# Recognition of ThiS by an antibody Fv

The target is ThiS, a sulfur carrier protein from Gammaproteobacteria. Every structure and binding outcome described here comes from computation rather than experiment.

Target sequence: MQIILNGSPREIADGMRVSELVEYLELLGQRFAIEINAELIPRSRFAEHRLAPGDKVEIIQAVGGG

Starting Fv, numbered sequentially along each chain: VH: EVKLEESGGGLVQPGGSMKLSCVASGIDFKVKAISWVRQSPEKGLEWVAEILGEVMNYATHYAASVKGRFTISRDDSKSSVYLQMNNLRPEDTGIYYCTTRYSSKDKKAYWGQGTSLTVSS VL: DIVLTQSPASLAVSLGQRATISCRASESVLDDGENFMNWFQQRPGQPPKLLIYAGSNLASGVPARFSGSGSGTDFSLNIHPMEEDDTAMYFCQQTFSNPITFGGGTKLEIK

Modelled complex:
Amino acid sequence: MQIILNGSPREIADGMRVSELVEYLELLGQRFAIEINAELIPRSRFAEHRLAPGDKVEIIQAVGGG
Amino acid sequence: EVKLEESGGGLVQPGGSMKLSCVASGIDFKVKAISWVRQSPEKGLEWVAEILGEVMNYATHYAASVKGRFTISRDDSKSSVYLQMNNLRPEDTGIYYCTTRYSSKDKKAYWGQGTSLTVSS
Amino acid sequence: DIVLTQSPASLAVSLGQRATISCRASESVLDDGENFMNWFQQRPGQPPKLLIYAGSNLASGVPARFSGSGSGTDFSLNIHPMEEDDTAMYFCQQTFSNPITFGGGTKLEIK
Repeated sequence: MQIILNGSPREIADGMRVSELVEYLELLGQRFAIEINAELIPRSRFAEHRLAPGDKVEIIQAVGGG
Repeated sequence: EVKLEESGGGLVQPGGSMKLSCVASGIDFKVKAISWVRQSPEKGLEWVAEILGEVMNYATHYAASVKGRFTISRDDSKSSVYLQMNNLRPEDTGIYYCTTRYSSKDKKAYWGQGTSLTVSS
Repeated sequence: DIVLTQSPASLAVSLGQRATISCRASESVLDDGENFMNWFQQRPGQPPKLLIYAGSNLASGVPARFSGSGSGTDFSLNIHPMEEDDTAMYFCQQTFSNPITFGGGTKLEIK
């Protein structure tokens, strides 16, 4: 299925969970925020939230000054 | 087997330039965020710069002490990351490591053996 | 910047005993139930090696005699029982915010 990931179309497995996407992108161990269709998804919901075709996924890595 | 190999270090005078390279094997390189971390007796371990993977649009971040002087870049076709260091100072002296983030798939973070940089008159 | 203060700076422990190393962060590194704190071991002449991630989780291939505990600002690394191969420098690292920072290190050796 296709989603829009950080502004670009991307093919992913059907019914992929947010937790699986995060592991695939190797974001564990870093602080980040993930929004799906403009809704913030807390870490506690990563394992249960399934992505759907056409979802707009924005991943924002938290960064300090610099 | 995952392997990171740094190269390009050496002796350089203050104000000089140096380019470090890191070549990776055994990983899916385009997904990886790669960082440079340096180590000196005076400052210990110090994060220097990072470059994120393709999905994060290869975003870069720098320590304040090197911003404007150092440039991190990558070439995924060569599984390589580079650190261009300009206007070097004695306090940039140290061992430079390229590193990966913790990967839950491998339950590891990878570090190279390091390349030595000495900035001295 | 988040400052990580390790104590002690140096520690000598008899074989078979417990070594405890502390790391205190100047700000909490807890976000959404996860602690963004890691522990590294560095043996002489080697690069750092990840021991503990997210405060308490063992990295691959790390013996169970290593454990991490704590949350927020106060973290500990425990080694029990102490073995000869554990002589090394130990560093905590926070990944909560950039710049990523490390503790000053603790030298651990056999008494």

The starting design rests its heavy-chain CDR-H1 against target L25 and E26, CDR-H2 against target L5, N6, L25, I59 and Q61, and CDR-H3 against target Q30 and Q61. Light-chain CDR-L1 and CDR-L3 cover target G29 to R31, R43 and V63. Each design is compared with the template, the best design up to that point.

1. Light-chain D31W/F36N/F96K is predicted to be strongly deleterious. All three original residues touch target R31, and the variant cannot be placed reliably on the target. Removing an acid and two aromatic rings around an arginine, while adding a lysine, plausibly spoils its binding site.

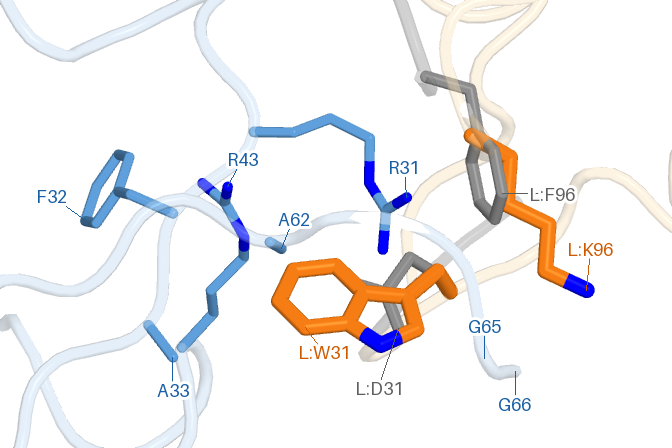
Light-chain D31W and F96K near target R31 and R43, with old side chains gray, new ones orange and target residues blue. Only one of the repeated predictions is pictured each time, with dashes for its possible hydrogen bonds; the text goes by what most predictions agree on, which may be fewer bonds.

2. Heavy-chain E50Q/S103Q is predicted to be neutral. Heavy-chain Q50 hydrogen-bonds to target Q30 instead of Q61, and position 103 still only grazes target E26. Trading one polar partner for another appears to cost little.

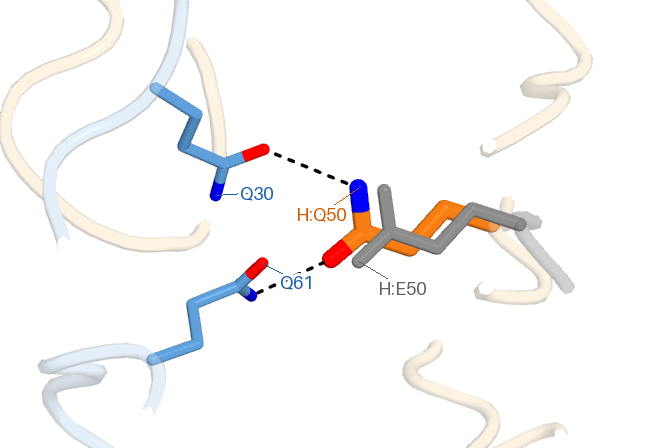
Heavy-chain E50Q with target Q30 and Q61.

3. Heavy-chain K32W/M56Q with light-chain D32I is expected to give a weaker binder. The tryptophan cannot keep the salt bridge to target E26, and the isoleucine loses a hydrogen bond to the target R43 backbone. Heavy-chain Q56 bonds to target Q30 but gives up methionine's contact with I59 and Q61. Any of these losses could contribute.

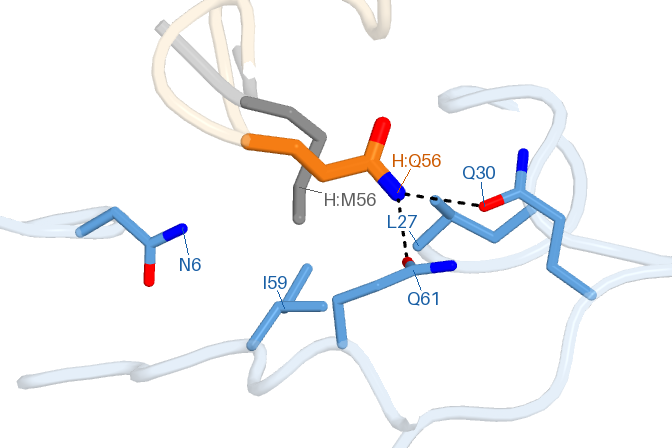
Heavy-chain M56Q with target Q30, I59 and Q61.

4. With heavy-chain V55W/R101L and light-chain N98F, predicted stability hardly changes. The tryptophan spreads beyond target L5 and L25 to R10, I12, L21 and Y24, though the backbone hydrogen bond to N6 goes. The leucine loses arginine's hold on target Q30 and Q61, while the phenylalanine moves from target V63 to Q61 and A62. Added nonpolar contact may offset the polar losses.

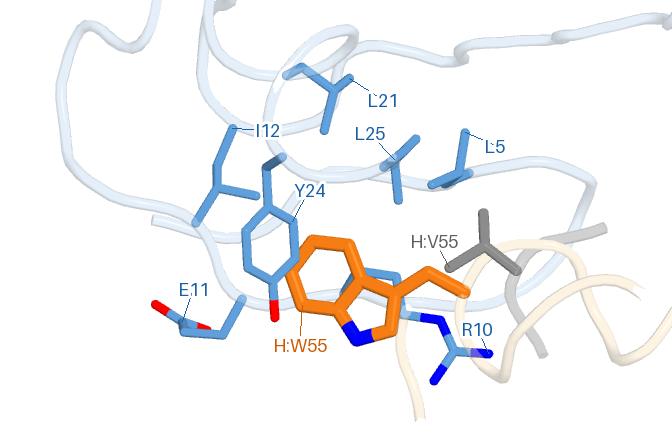
Heavy-chain V55W among target L5, R10, I12, L21, Y24 and L25.

5. Heavy-chain Y102V with light-chain D32G/S97N is predicted to be neutral. The valine settles against target L28 and the asparagine hydrogen-bonds to target R31, but the glycine nearly lets go of target R43. Gains and losses seem to cancel.

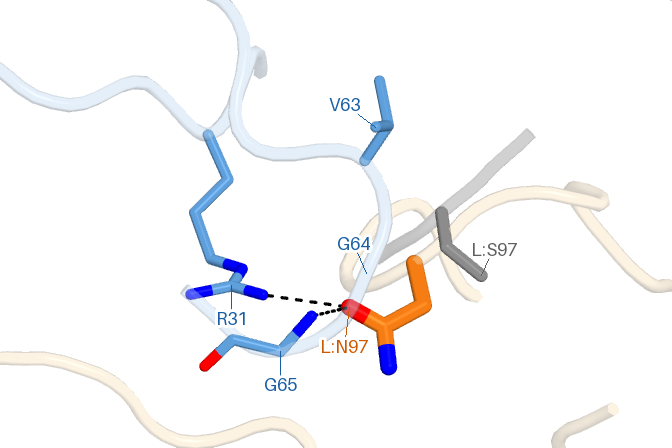
Light-chain S97N beside target R31 and G64.

6. Heavy-chain V31H/Y102M with light-chain E34Q is predicted to stabilize the complex and becomes the template. The histidine keeps contact with target L25 and E26. The flexible methionine lies against target L28, which tyrosine only brushed, and the glutamine replaces a salt bridge to target R43 with a hydrogen bond and close contact. A better fit around L28 and R43 is plausible, though no swap can be credited alone.

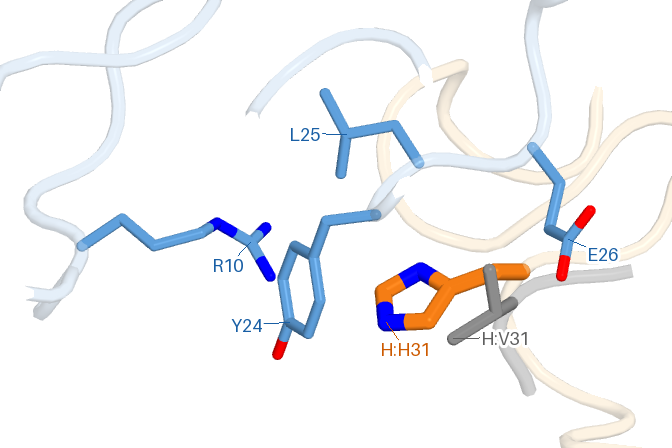
Heavy-chain V31H near target Y24, L25 and E26.

7. A weaker binder is expected from heavy-chain M56L/S104A/K107I. The branched leucine meets target L25 instead of I59 and Q61, and positions 104 and 107 both lose target L28. As with heavy-chain M56Q, the result suggests that methionine's long nonpolar chain suits the strand bearing target I59.

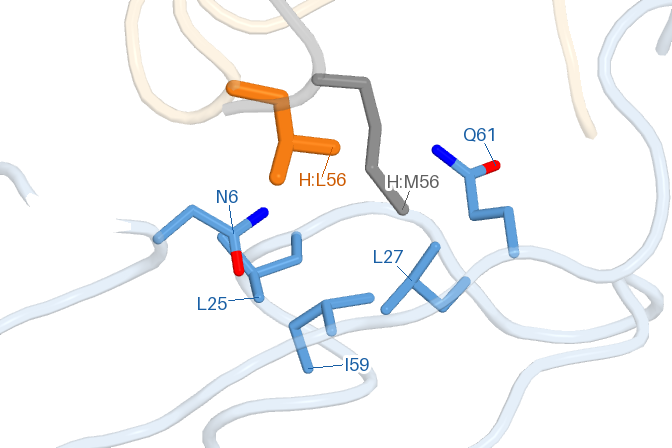
Heavy-chain M56L with target L25, I59 and Q61.

8. Heavy-chain L52G/S104A with light-chain P99E leaves predicted binding essentially unchanged. The glycine gives up target Q61, the alanine retains target E23 and L28, and the light-chain position stays out of contact. Heavy-chain S104A is tolerated here, so the other swaps in design 7 are likelier causes of that decline.

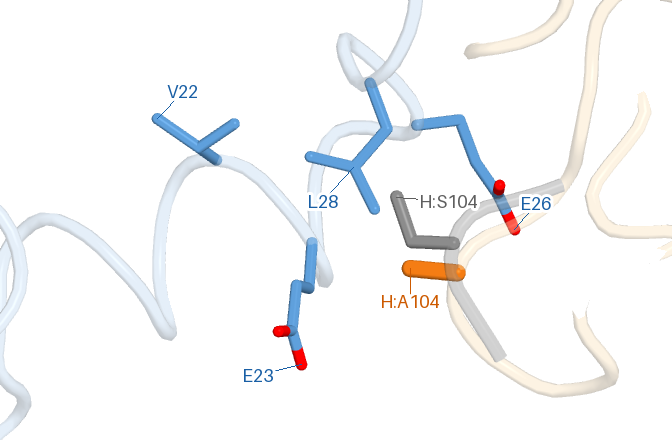
Heavy-chain S104A beside target E23 and L28.

9. Heavy-chain V55R/S103A with light-chain F36V is predicted to destabilize the complex. The Fv repositions, and the arginine leaves target L5, N6 and L25 for R10 and Y24. The alanine remains peripheral, while light-chain V36 keeps target Q30 but loses G29 and R31. A charge at a nonpolar patch and the missing aromatic ring are both plausible causes.

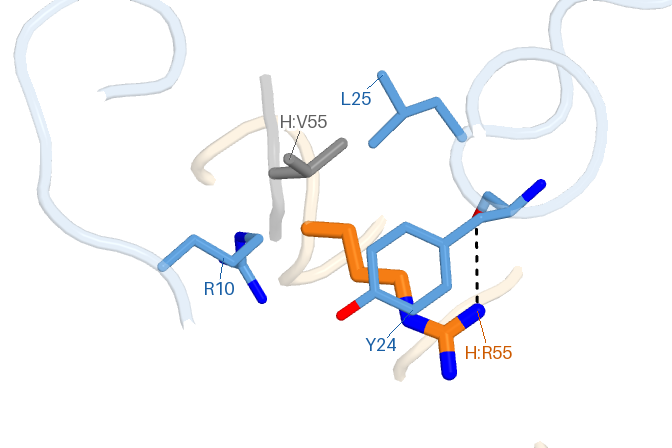
Heavy-chain V55R near target R10, Y24 and L25, with the old binder laid onto the new pose.

10. Heavy-chain V55A with light-chain S97D/N98S is predicted to be deleterious. The Fv again sits differently, and the alanine reaches only target Y24. The aspartate makes glancing contacts, and the serine's backbone pairs with target A62 instead of V63. Alanine may be too small to anchor CDR-H2 against target L5 and L25.

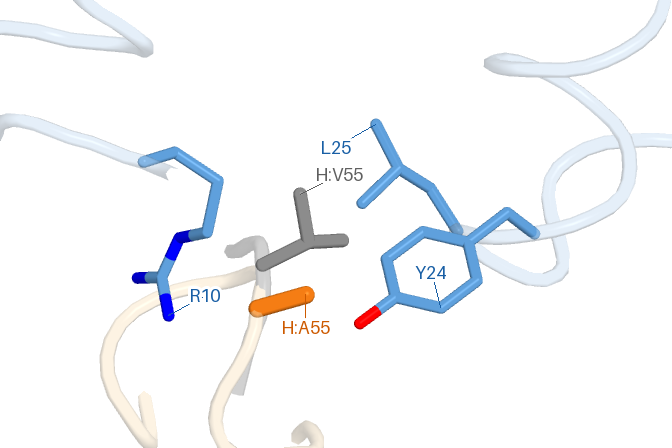
Heavy-chain V55A near target Y24 and L25, with the old binder laid onto the new pose.

11. Heavy-chain K30Y with light-chain L30D/P99V is predicted to be beneficial and is carried forward. The tyrosine only skims target R10, and neither light-chain position makes steady contact, so direct interactions do not explain the gain. The effect may be indirect: heavy-chain V55 trades target L5 for I59, and heavy-chain M56 adds target L27 and F32.

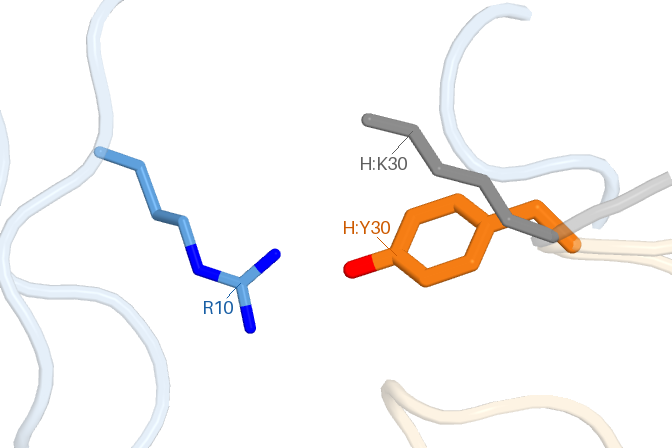
Heavy-chain K30Y near target R10.

12. Heavy-chain L52T/V55S with light-chain D32Q is expected to yield a weaker binder. The threonine largely withdraws from target Q61, while the glutamine preserves the contacts with target R43. The serine keeps target N6 and L25 but loses I59, and neighboring heavy-chain M56 loses target I59 and I60. Thinner nonpolar coverage of this strand is a likely cause.

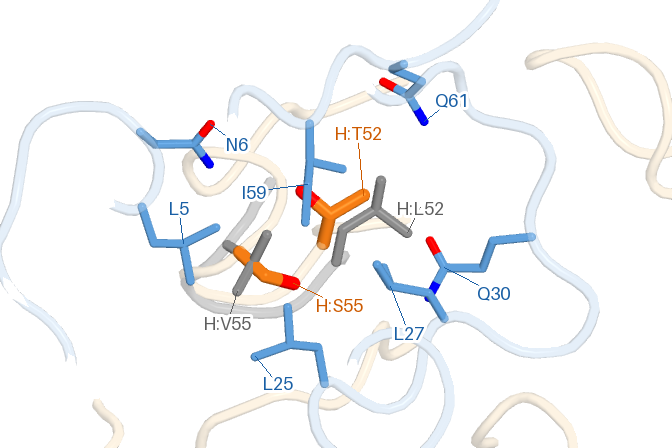
Heavy-chain V55S and L52T near target N6, L25, I59 and Q61.

13. Heavy-chain R101N/M102H with light-chain N98G is predicted to destabilize the complex. The shorter asparagine loses target Q30 and the hydrogen bond to the G29 backbone, the histidine only brushes target L28, and the light-chain position remains marginal. Since design 4 tolerates losing the arginine, albeit with new contacts elsewhere, the looser fit at target L28 may matter too.

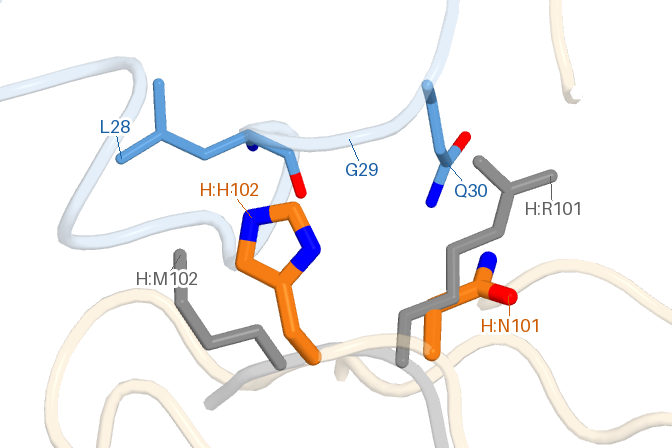
Heavy-chain M102H and R101N beside target L28, G29 and Q30.

14. Heavy-chain L52I with light-chain E27W is predicted to be deleterious. The isoleucine scarcely reaches target Q61, and the tryptophan, like the glutamate before it, only grazes target G65 and G66. Heavy-chain V55 and M102 lose target I59 and L28, respectively. With glycine tolerated at heavy-chain 52 but neither threonine nor isoleucine faring well, β-branching may disturb the loop.

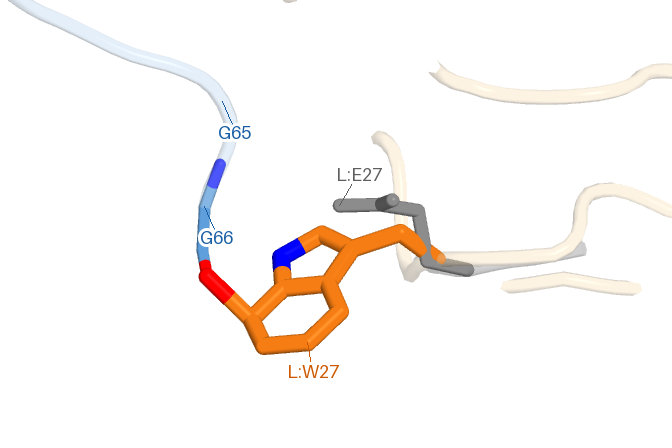
Light-chain E27W near target G65 and G66.

15. Heavy-chain K32S with light-chain V29L is expected to give a stronger binder and becomes the template. The serine gives up the salt bridge to target E26, and the leucine, like the valine, stays off the target. Heavy-chain H31 gains a hydrogen bond to target R10, while heavy-chain D28 moves against target E26 despite their like charges. These contacts explain the gain only partly, but the salt bridge appears dispensable.

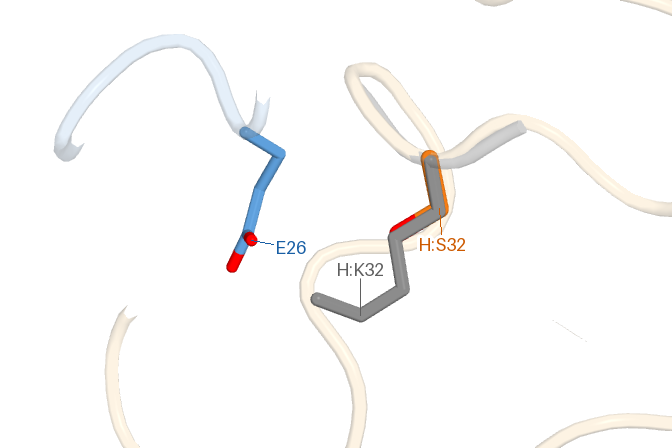
Heavy-chain K32S beside target E26.

Design 15 is the best overall and is expected to be a much stronger binder than the start. Its confidently modelled complex carries heavy-chain K30Y/V31H/K32S/Y102M and light-chain V29L/L30D/E34Q/P99V.

Final sequences: VH: EVKLEESGGGLVQPGGSMKLSCVASGIDFYHSAISWVRQSPEKGLEWVAEILGEVMNYATHYAASVKGRFTISRDDSKSSVYLQMNNLRPEDTGIYYCTTRMSSKDKKAYWGQGTSLTVSS VL: DIVLTQSPASLAVSLGQRATISCRASESLDDDGQNFMNWFQQRPGQPPKLLIYAGSNLASGVPARFSGSGSGTDFSLNIHPMEEDDTAMYFCQQTFSNVITFGGGTKLEIK

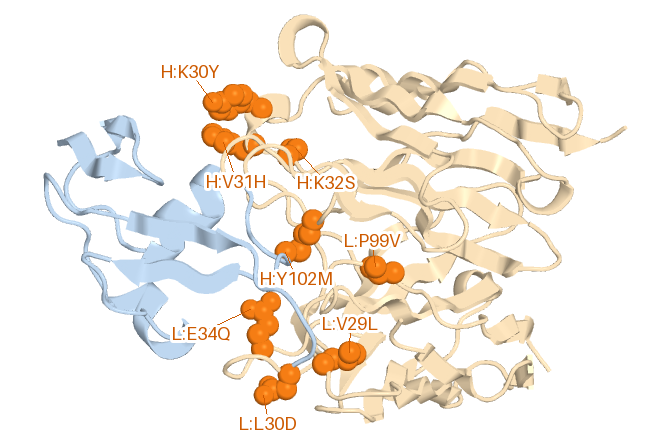
The final complex, with the target pale blue, the binder pale orange and side chains that differ from the start as orange spheres.

Although no swap is tested alone, the predictions favor nonpolar anchors bordered by hydrogen bonds. Heavy-chain V55 and M56 cover target L25, F32 and I59 to Q61; position 55 favors a hydrophobe at least as large as valine, and position 56 methionine. Heavy-chain M102 suits target L28, while heavy-chain H31, R101 and S104 hydrogen-bond to target R10, G29 and E26, respectively. Target R31 favors aromatic light-chain F36 and F96 beside acidic light-chain D31, and target R43 is well served by polar light-chain D32 and Q34. The predictions argue against stripping the rings from around target R31, placing small or charged residues at heavy-chain 55, replacing heavy-chain M56, or putting β-branched residues at heavy-chain 52.